Scientist: The target is an integrase from Pseudonocardiaceae: MTQPQRDRLAEQQAQLLRALLADGPPPPGFDPRRLDVEATALRSKRRRVVAMIQPDVCTDLEDRFVPLFAEYARAHPRTVGSRAREDAAGFVEWLRENGHLPRVKWWRRRATKSR

The starting binder is a nanobody: QVQLVESGGGLVQAEGSLRLSCLVSGDISDVLFIGWYRQAPGKQREFVARIILGDIIKYADSVRGRFTISKDNSKKTLYLQMGSLQPEDTAVYYCRLLSVGSYWGQGTQVTVSS

Predicted structure:
Amino acid sequence: MTQPQRDRLAEQQAQLLRALLADGPPPPGFDPRRLDVEATALRSKRRRVVAMIQPDVCTDLEDRFVPLFAEYARAHPRTVGSRAREDAAGFVEWLRENGHLPRVKWWRRRATKSR
Amino acid sequence: QVQLVESGGGLVQAEGSLRLSCLVSGDISDVLFIGWYRQAPGKQREFVARIILGDIIKYADSVRGRFTISKDNSKKTLYLQMGSLQPEDTAVYYCRLLSVGSYWGQGTQVTVSS
Repeated sequence: MTQPQRDRLAEQQAQLLRALLADGPPPPGFDPRRLDVEATALRSKRRRVVAMIQPDVCTDLEDRFVPLFAEYARAHPRTVGSRAREDAAGFVEWLRENGHLPRVKWWRRRATKSR
Repeated sequence: QVQLVESGGGLVQAEGSLRLSCLVSGDISDVLFIGWYRQAPGKQREFVARIILGDIIKYADSVRGRFTISKDNSKKTLYLQMGSLQPEDTAVYYCRLLSVGSYWGQGTQVTVSS
């Protein structure tokens, strides 16, 4: 394999990784339906791993978890070598910045005890 | 795409026991949690117990120590074993599954007489 052939292969692999991990366009010659299925599976796995690291936060969102995580993930594509604990922390921080976290740790239980 | 059918509710005396079942059918891939909620007359629906990611169990404080959630994957059935029942546990109990979609059963009535 010549050096120009190696360079073209490397660029094809980079385009494929961007399509799968970073919402990039599919490379020429790849089936967009298959790439979409694989990218969806990777996003679902990413979401599940974050839920495993932060189960209480993610489950407390209930119906909002899947769409909010999708919004977060679209704005924060995973990069090669990024770590899952940092991703989970990033999601929690993003939720806080966008006003989606319930206020649990900074106040006492409301006056339900007064009865 | 997912259907949940509760059974096992009924009338039981205080301090008695009851086991609820929830049969799950349809596509259950990518489940965040499955669990039980309840709604007493005139009150909002409240969380009772859930299994998160098939493994992590959480209970509401009001039922911890008295209720046990479990599942049987081969029968696609979720259970709630309720012990030391009190009149305050009287409610319609709902099975819930959260995945990409949010699914609820129709509910089963539990009535605890004093």

Where do they meet?

Colleague: At a mostly helical patch of the target. It offers the basic Arg47 and Arg48, a nonpolar stretch at Ala51, Met52 and Pro55, more packing surface at Thr59 and Phe65, and the acidic Asp56, Glu62 and Asp63, the last two in a loop. Every structure and every effect on binding here is computed, not measured. Numbering runs sequentially along each chain, without an antibody scheme.

Scientist: Each round mutates the best design so far, the template. First is Val31 to Ala in the binder's CDR1, where valine has no stable contact with the target. In which direction does that push binding?

Colleague: Downward, in the prediction. Alanine has no stable contact either, so the contacts don't explain the loss. Valine may help shape the loop.

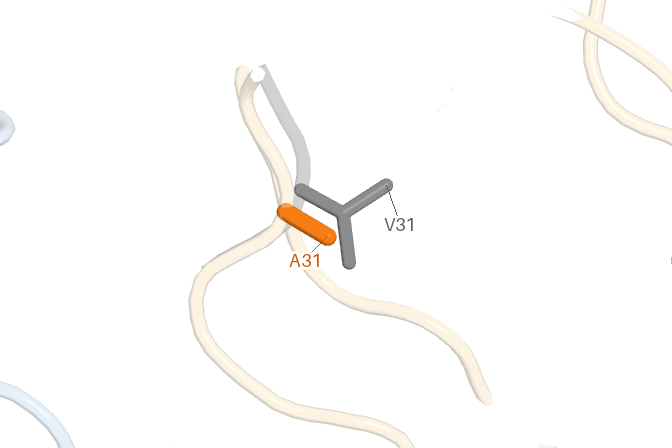
Val31 to Ala, with the old side chain gray and the new one orange; target residues, blue in close-ups, are too distant to appear here. Dashes in these pictures mark polar contacts in a single prediction; some don't hold up in repeat predictions, and the text doesn't count them.

Scientist: The binder's Leu98, in CDR3, rests against target Glu62. With Leu98 to His, is binding tightened or loosened?

Colleague: Greatly loosened, by the look of the prediction. No reliable bound arrangement emerges, so there are no new contacts to read. Perhaps the more polar ring is a poor substitute for leucine's packing.

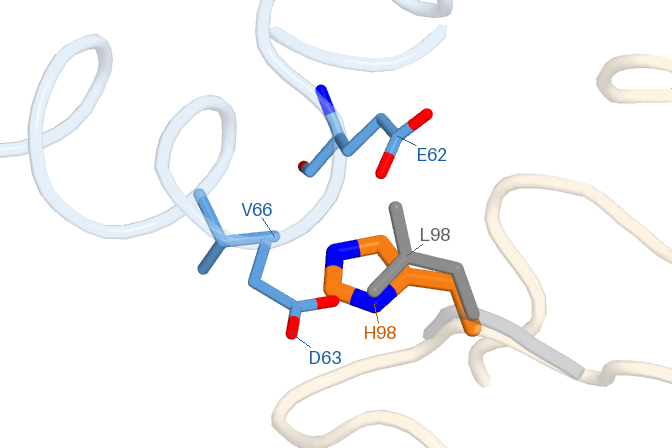
Leu98 to His, with target Glu62, Asp63 and Val66.

Scientist: In CDR2, Ile56 lies against the target's Pro55. Does the Ile56 to Pro variant outperform the template?

Colleague: No, it is predicted to underperform, and its placement on the target is uncertain. Proline restricts the backbone and has less reach, either of which could spoil that nonpolar contact.

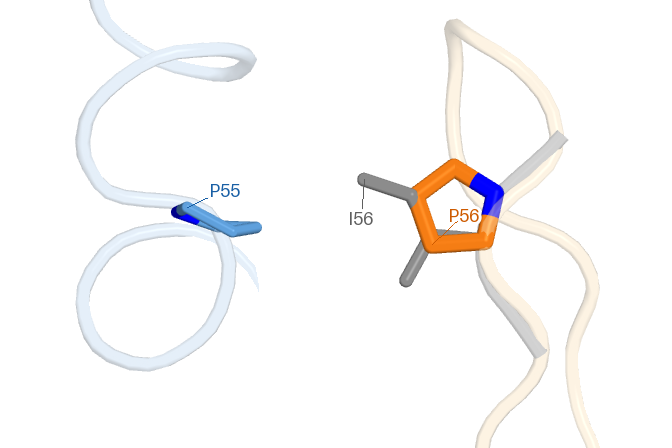
Ile56 to Pro, with target Pro55.

Scientist: Leu53, also in CDR2, covers target Ala51 and Met52. Which way does Leu53 to Asp move binding?

Colleague: Sharply downward, as computed, with no dependable pose. The likely cost is stripping water from a carboxylate beside nonpolar residues that offer it no partner.

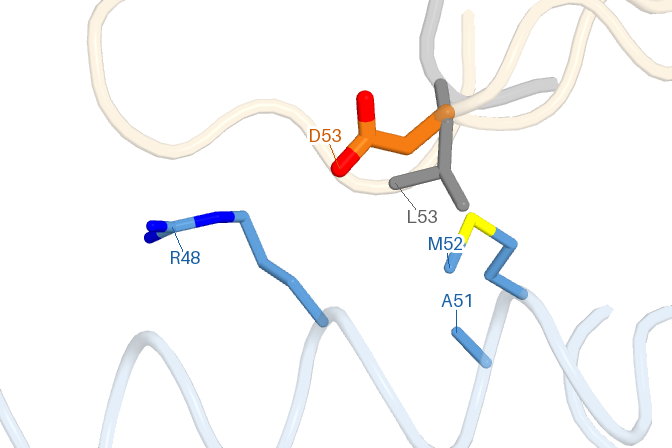
Leu53 to Asp, with target Arg48, Ala51 and Met52.

Scientist: CDR3's Arg96 leans on target Glu62 and forms salt bridges with both it and Asp63. Does Arg96 to Ala tighten or loosen binding?

Colleague: It is predicted to loosen it severely, and the binder can't be placed with confidence. Alanine has neither the charge nor the length to bridge those acids, which suggests arginine is an anchor.

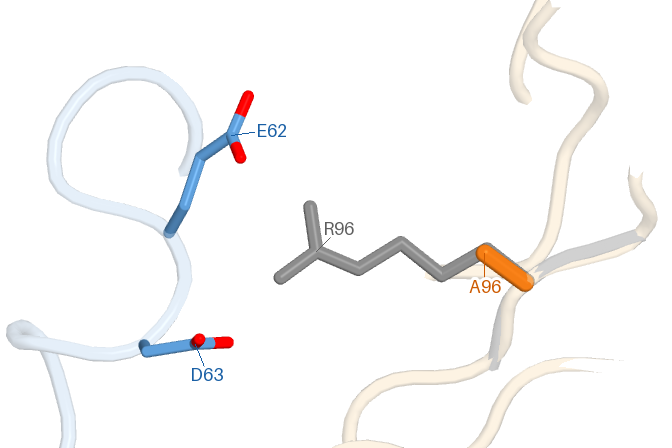
Arg96 to Ala, laid onto the template's pose, with target Glu62 and Asp63.

Scientist: Lys58 in CDR2 makes a salt bridge with target Asp56. Is it fair to say that Lys58 to Arg outperforms the template?

Colleague: Yes, predicted binding improves, and Arg58 is carried forward in the template. It bridges to the same Asp56, so no new partner explains the gain. Arginine's broad guanidinium group may meet the carboxylate with better geometry.

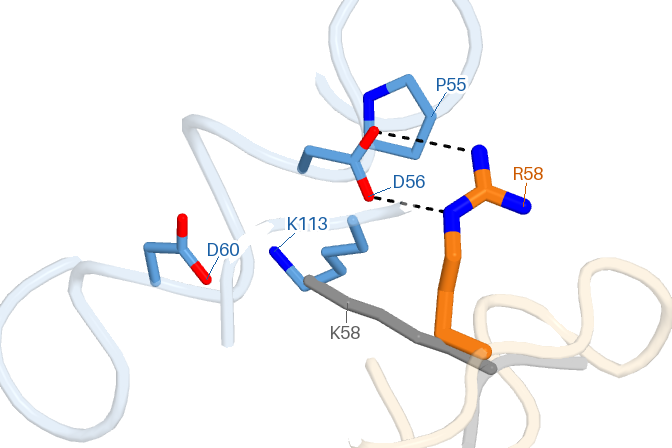
Lys58 to Arg, with target Pro55, Asp56, Asp60 and Lys113.

Scientist: Ser102 in CDR3 hydrogen-bonds to target Asp63. In which direction does Ser102 to Asn push binding?

Colleague: Downward, as modelled. Asparagine only grazes Asp63, while the binder's Arg96 loses its bridge to that residue and its packing against target Glu62. The larger side chain seems to unsettle a network that serine fits into.

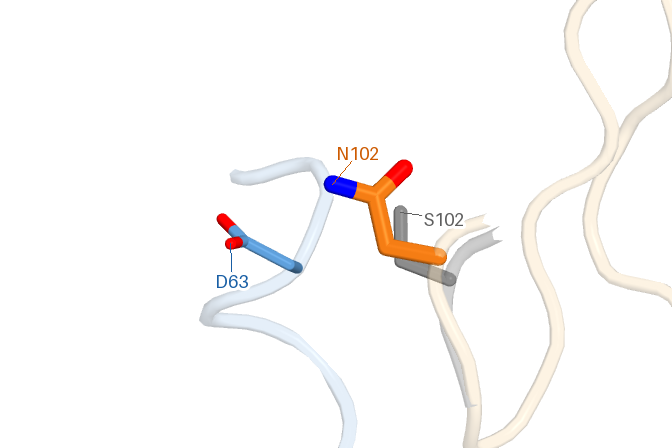
Ser102 to Asn, with target Asp63.

Scientist: The binder's Arg58 pairs with target Asp56. With Arg58 to Asn, is binding tighter or looser?

Colleague: Looser, the prediction says. The bridge is gone, asparagine just brushes target Thr59, and the binder shifts. Its Asp30 gains a hydrogen bond to target Ser44, and its Val31 backbone one to target Arg48. Meanwhile its Leu32 leaves Thr59, and its Arg50 loses a bridge to target Asp60 that this template has. A short, neutral side chain apparently can't replace the long, positive one.

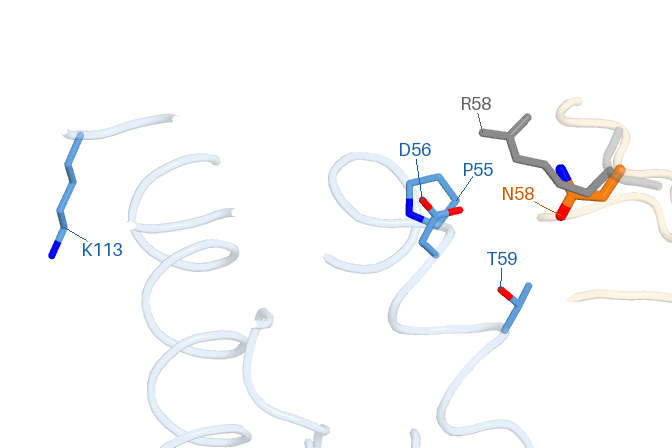
Arg58 to Asn, with target Pro55, Asp56, Thr59 and Lys113.

Scientist: That Arg50, in CDR2, bridges to target Asp60 and Glu62. Does Arg50 to Glu outperform the template?

Colleague: No, it falls far short in predicted binding and yields no trustworthy pose. Reversing the charge probably turns attraction to those acids into repulsion.

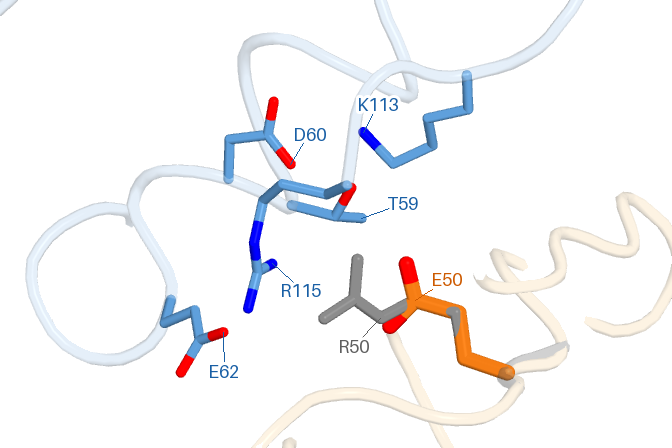
Arg50 to Glu, laid onto the template's pose, with target Thr59, Asp60, Glu62, Lys113 and Arg115.

Scientist: CDR1's Leu32 nestles against target Thr59 and Phe65. Where does Leu32 to His send binding?

Colleague: Far downward, by computation. Histidine keeps Phe65, lets go of Thr59, lies against target Arg47 and Arg48, and hydrogen-bonds to Arg47. The binder's Arg50 also loses its bridge to target Asp60. The new contacts may not repay the cost of putting a polar ring where a hydrophobic side chain fits.

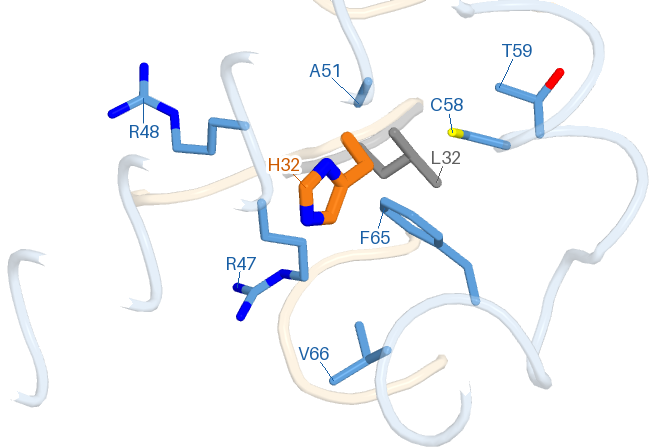
Leu32 to His, with target residues including Arg47, Arg48, Thr59 and Phe65.

Scientist: Back to the binder's Leu98, against target Glu62. Does Leu98 to Tyr tighten or loosen binding?

Colleague: Seemingly neither, in the prediction, so leucine stays. Tyrosine spreads over target Glu62, Asp63 and Val66 and hydrogen-bonds to their backbone, and binder Asp30 gains a hydrogen bond to target Ser44. Losses may offset that: the binder's Leu32 comes off target Thr59, its Arg50 loses target Asp60, and its Arg96 stops packing against Glu62.

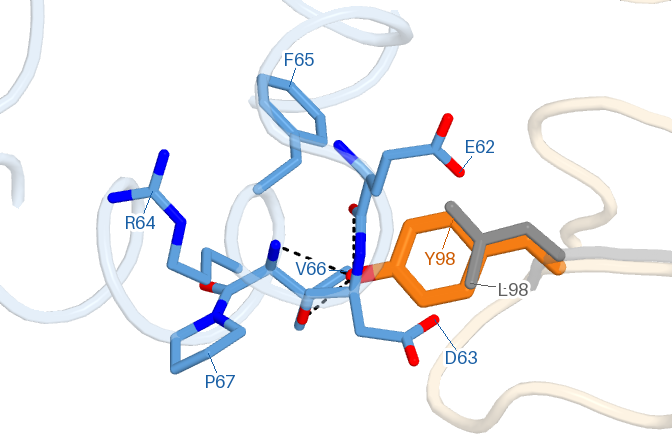
Leu98 to Tyr, with target residues Glu62 through Pro67.

Scientist: At that same contact with target Glu62, does Leu98 to Lys outperform the template?

Colleague: No, it is predicted to do far worse, with no convincing bound arrangement. Nearby acids don't guarantee that a positive charge helps. Since tyrosine is tolerated and histidine and lysine aren't, the position seems to need a largely nonpolar packing surface.

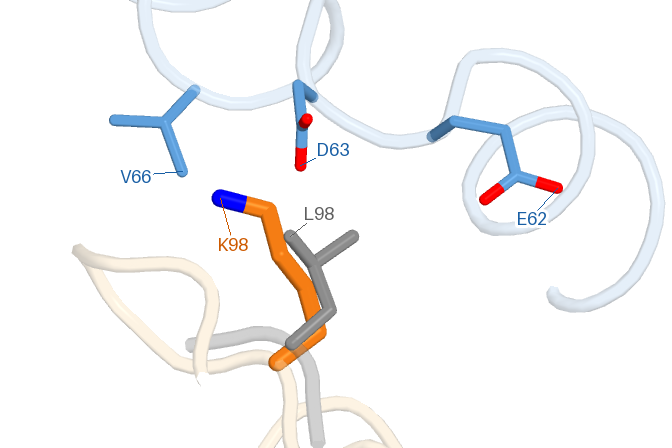
Leu98 to Lys, with target Glu62, Asp63 and Val66.

Scientist: The binder's Leu53 sits on target Ala51 and Met52. In which direction does Leu53 to Val push binding?

Colleague: Upward, as predicted by the model, so Val53 joins Arg58 in the template. Valine keeps both contacts. The binder's Asp30 trades its salt bridge with target Arg47 for a hydrogen bond to Ser44, its Leu32 trades target Thr59 for Arg48, and its Arg50 loses target Asp60. Unlike aspartate, valine stays nonpolar, and its smaller size may let the neighboring loop settle better.

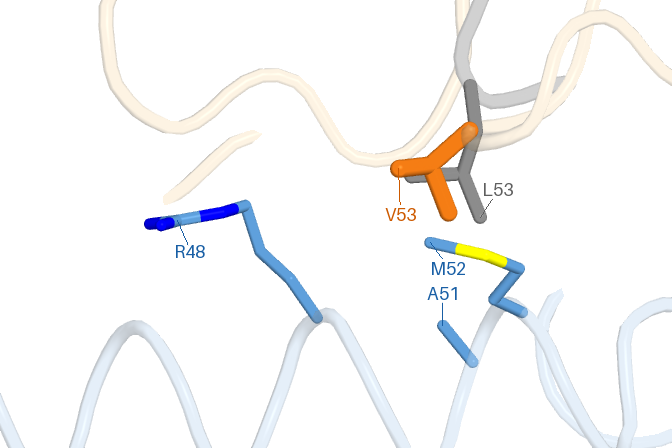
Leu53 to Val, with target Arg48, Ala51 and Met52.

Scientist: Val100 in CDR3 only skims target Arg47 and Val66. With Val100 to Leu, is binding tightened or loosened?

Colleague: Neither, as far as the prediction shows, and valine stays. Leucine skims the same residues, so the position is probably too peripheral for an extra carbon to matter.

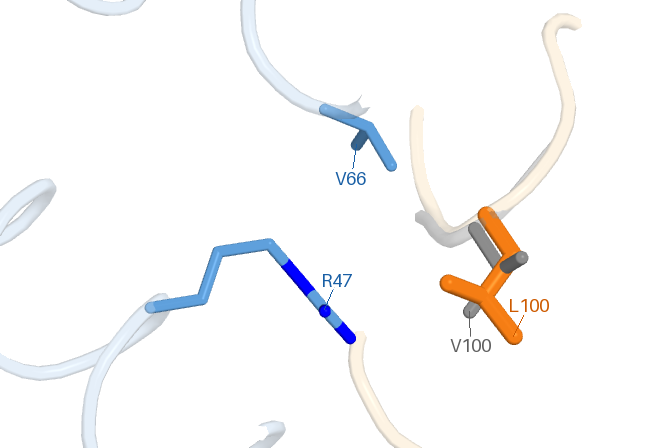
Val100 to Leu, with target Arg47 and Val66.

Scientist: Ser29 in CDR1 makes glancing contact with target Arg48. Does Ser29 to Asp outperform the template?

Colleague: No, computed binding is on par, and serine is kept. Aspartate hardly reaches Arg48 either and forms no salt bridge, presumably because the charges remain too far apart.

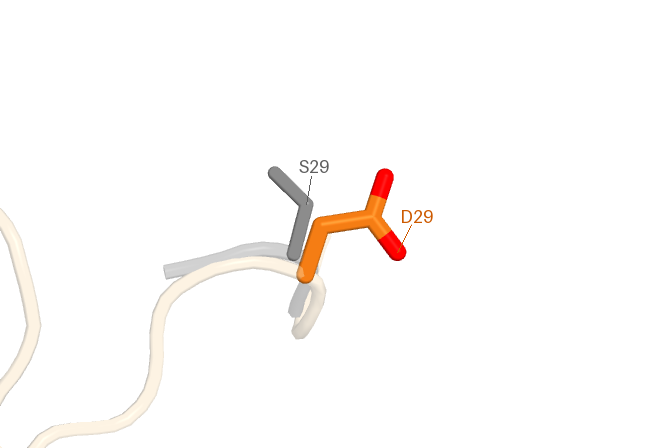
Ser29 to Asp, with no target residue near enough to be drawn.

Scientist: The binder's Arg50 now lies along target Thr59 and bridges to Glu62. Which way does Arg50 to Gln move binding?

Colleague: Downward, in the model. Glutamine keeps the Thr59 contact but loses the bridge, and a new hydrogen bond from binder Arg58 to Thr59 doesn't appear to compensate. Together with the larger loss for glutamate, this points to the positive charge as what matters.

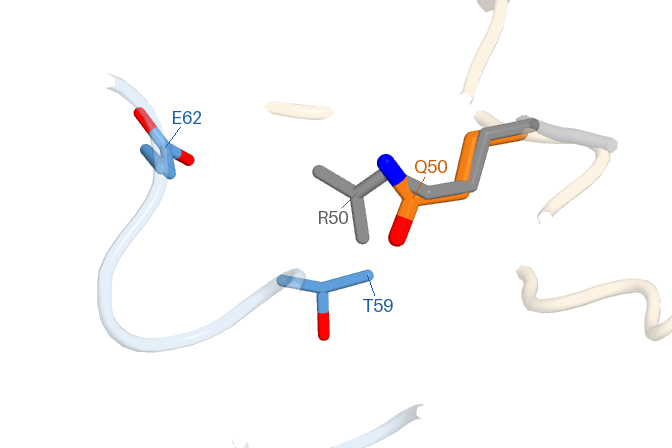
Arg50 to Gln, with target Thr59 and Glu62.

Scientist: The binder's Ser102 still hydrogen-bonds to target Asp63. Does Ser102 to Glu tighten or loosen binding?

Colleague: It is expected to loosen it. Glutamate presses against Asp63, bringing two negative charges together. The binder's Leu98 gains contact with that aspartate, but its Arg96 loses the salt bridge to it. Asparagine costs the same bridge, so size may be a problem as well as repulsion.

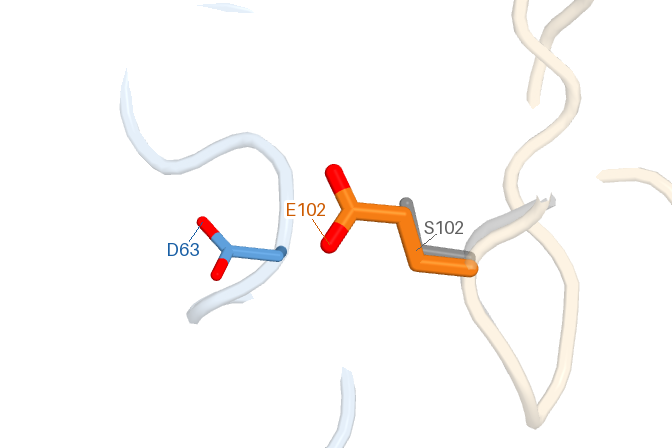
Ser102 to Glu, with target Asp63.

Scientist: Leu98 to His comes up again, now alongside Val53 and Arg58, with leucine still against target Glu62. Does it outperform this template?

Colleague: No, it underperforms in the prediction, though by less than before. This time there is a pose to read: histidine contacts target Glu62 and Asp63 and hydrogen-bonds to the Glu62 backbone, while the binder's framework Tyr37 loses its hydrogen bond to Glu62. The new polar contact may come at the expense of a better one.

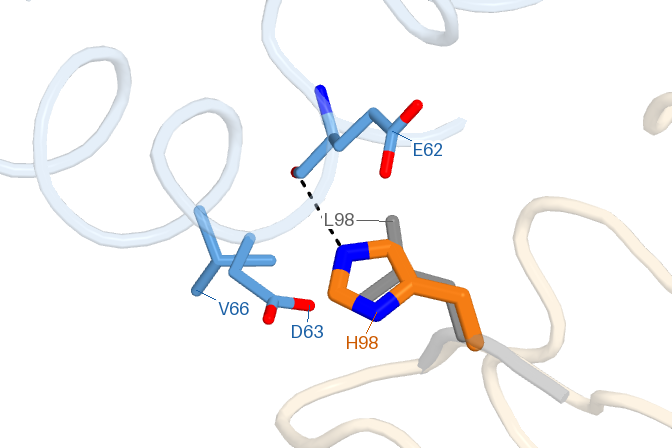
Leu98 to His, with target Glu62, Asp63 and Val66.

Scientist: CDR1's Phe33 rests on target Thr59. In which direction does Phe33 to Leu push binding?

Colleague: Downward, as computed. Leucine makes only faint contact with target Cys58 and Thr59. Being hydrophobic is apparently not enough here without the ring's reach and flat face.

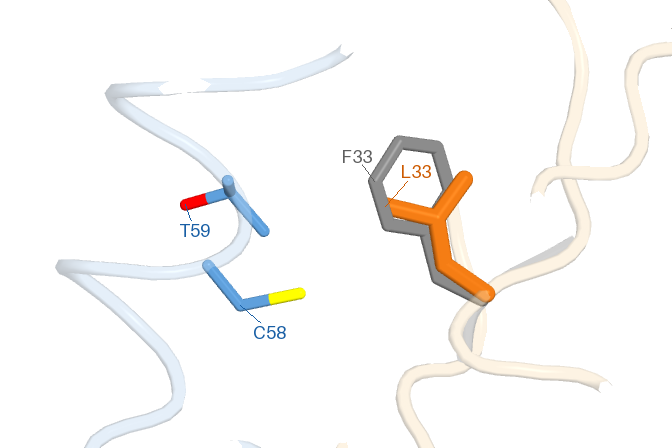
Phe33 to Leu, with target Cys58 and Thr59.

Scientist: Which design comes out best overall?

Colleague: The one carrying Leu53 to Val and Lys58 to Arg. It is predicted to bind far better than the starting nanobody, with a confidently modelled interface. Its sequence is: QVQLVESGGGLVQAEGSLRLSCLVSGDISDVLFIGWYRQAPGKQREFVARIIVGDIIRYADSVRGRFTISKDNSKKTLYLQMGSLQPEDTAVYYCRLLSVGSYWGQGTQVTVSS

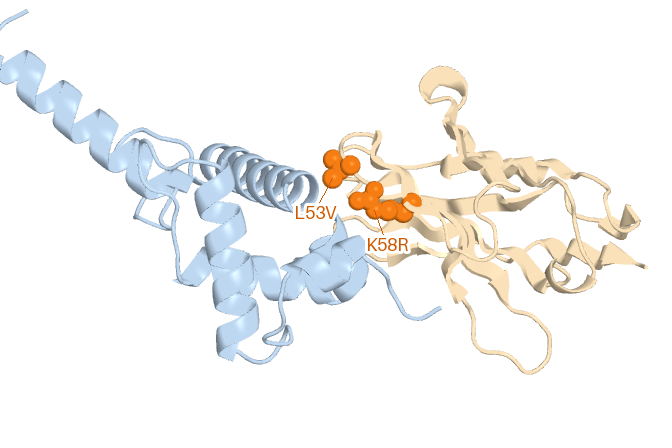
The whole final complex, with the target pale blue, the binder pale orange, and the changed side chains, Val53 and Arg58, as orange spheres.

Scientist: So what does this target want from a binder?

Colleague: The predictions favor well-placed arginines facing its acids: binder Arg50 at target Glu62, Arg96 at Glu62 and Asp63, and Arg58 at Asp56. The binder's Tyr37 and small Ser102 support that network with hydrogen bonds to Glu62 and Asp63, respectively.

They also favor nonpolar side chains sized to their sites. That means the binder's compact Val53 on target Ala51 and Met52, its Ile56 on target Pro55, its Leu32 on target Arg48 and Phe65, and its aromatic Phe33 on target Thr59, with leucine or tyrosine at binder position 98. The binder's Ile52 touches target Pro55 and Thr59, and its Asp30 pairs with target Ser44 and Arg48 in the final model, though no mutation tests either. Binder positions 29 and 100 tolerate the changes tried.

On the binder, the predictions disfavor removing or reversing those positive charges, putting histidine at 32 or 98, lysine at 98, aspartate at 53 or proline at 56, enlarging Ser102, and shrinking Val31 or Phe33. Extra contacts alone don't raise predicted binding, so each is best weighed against the salt bridges and packing it displaces.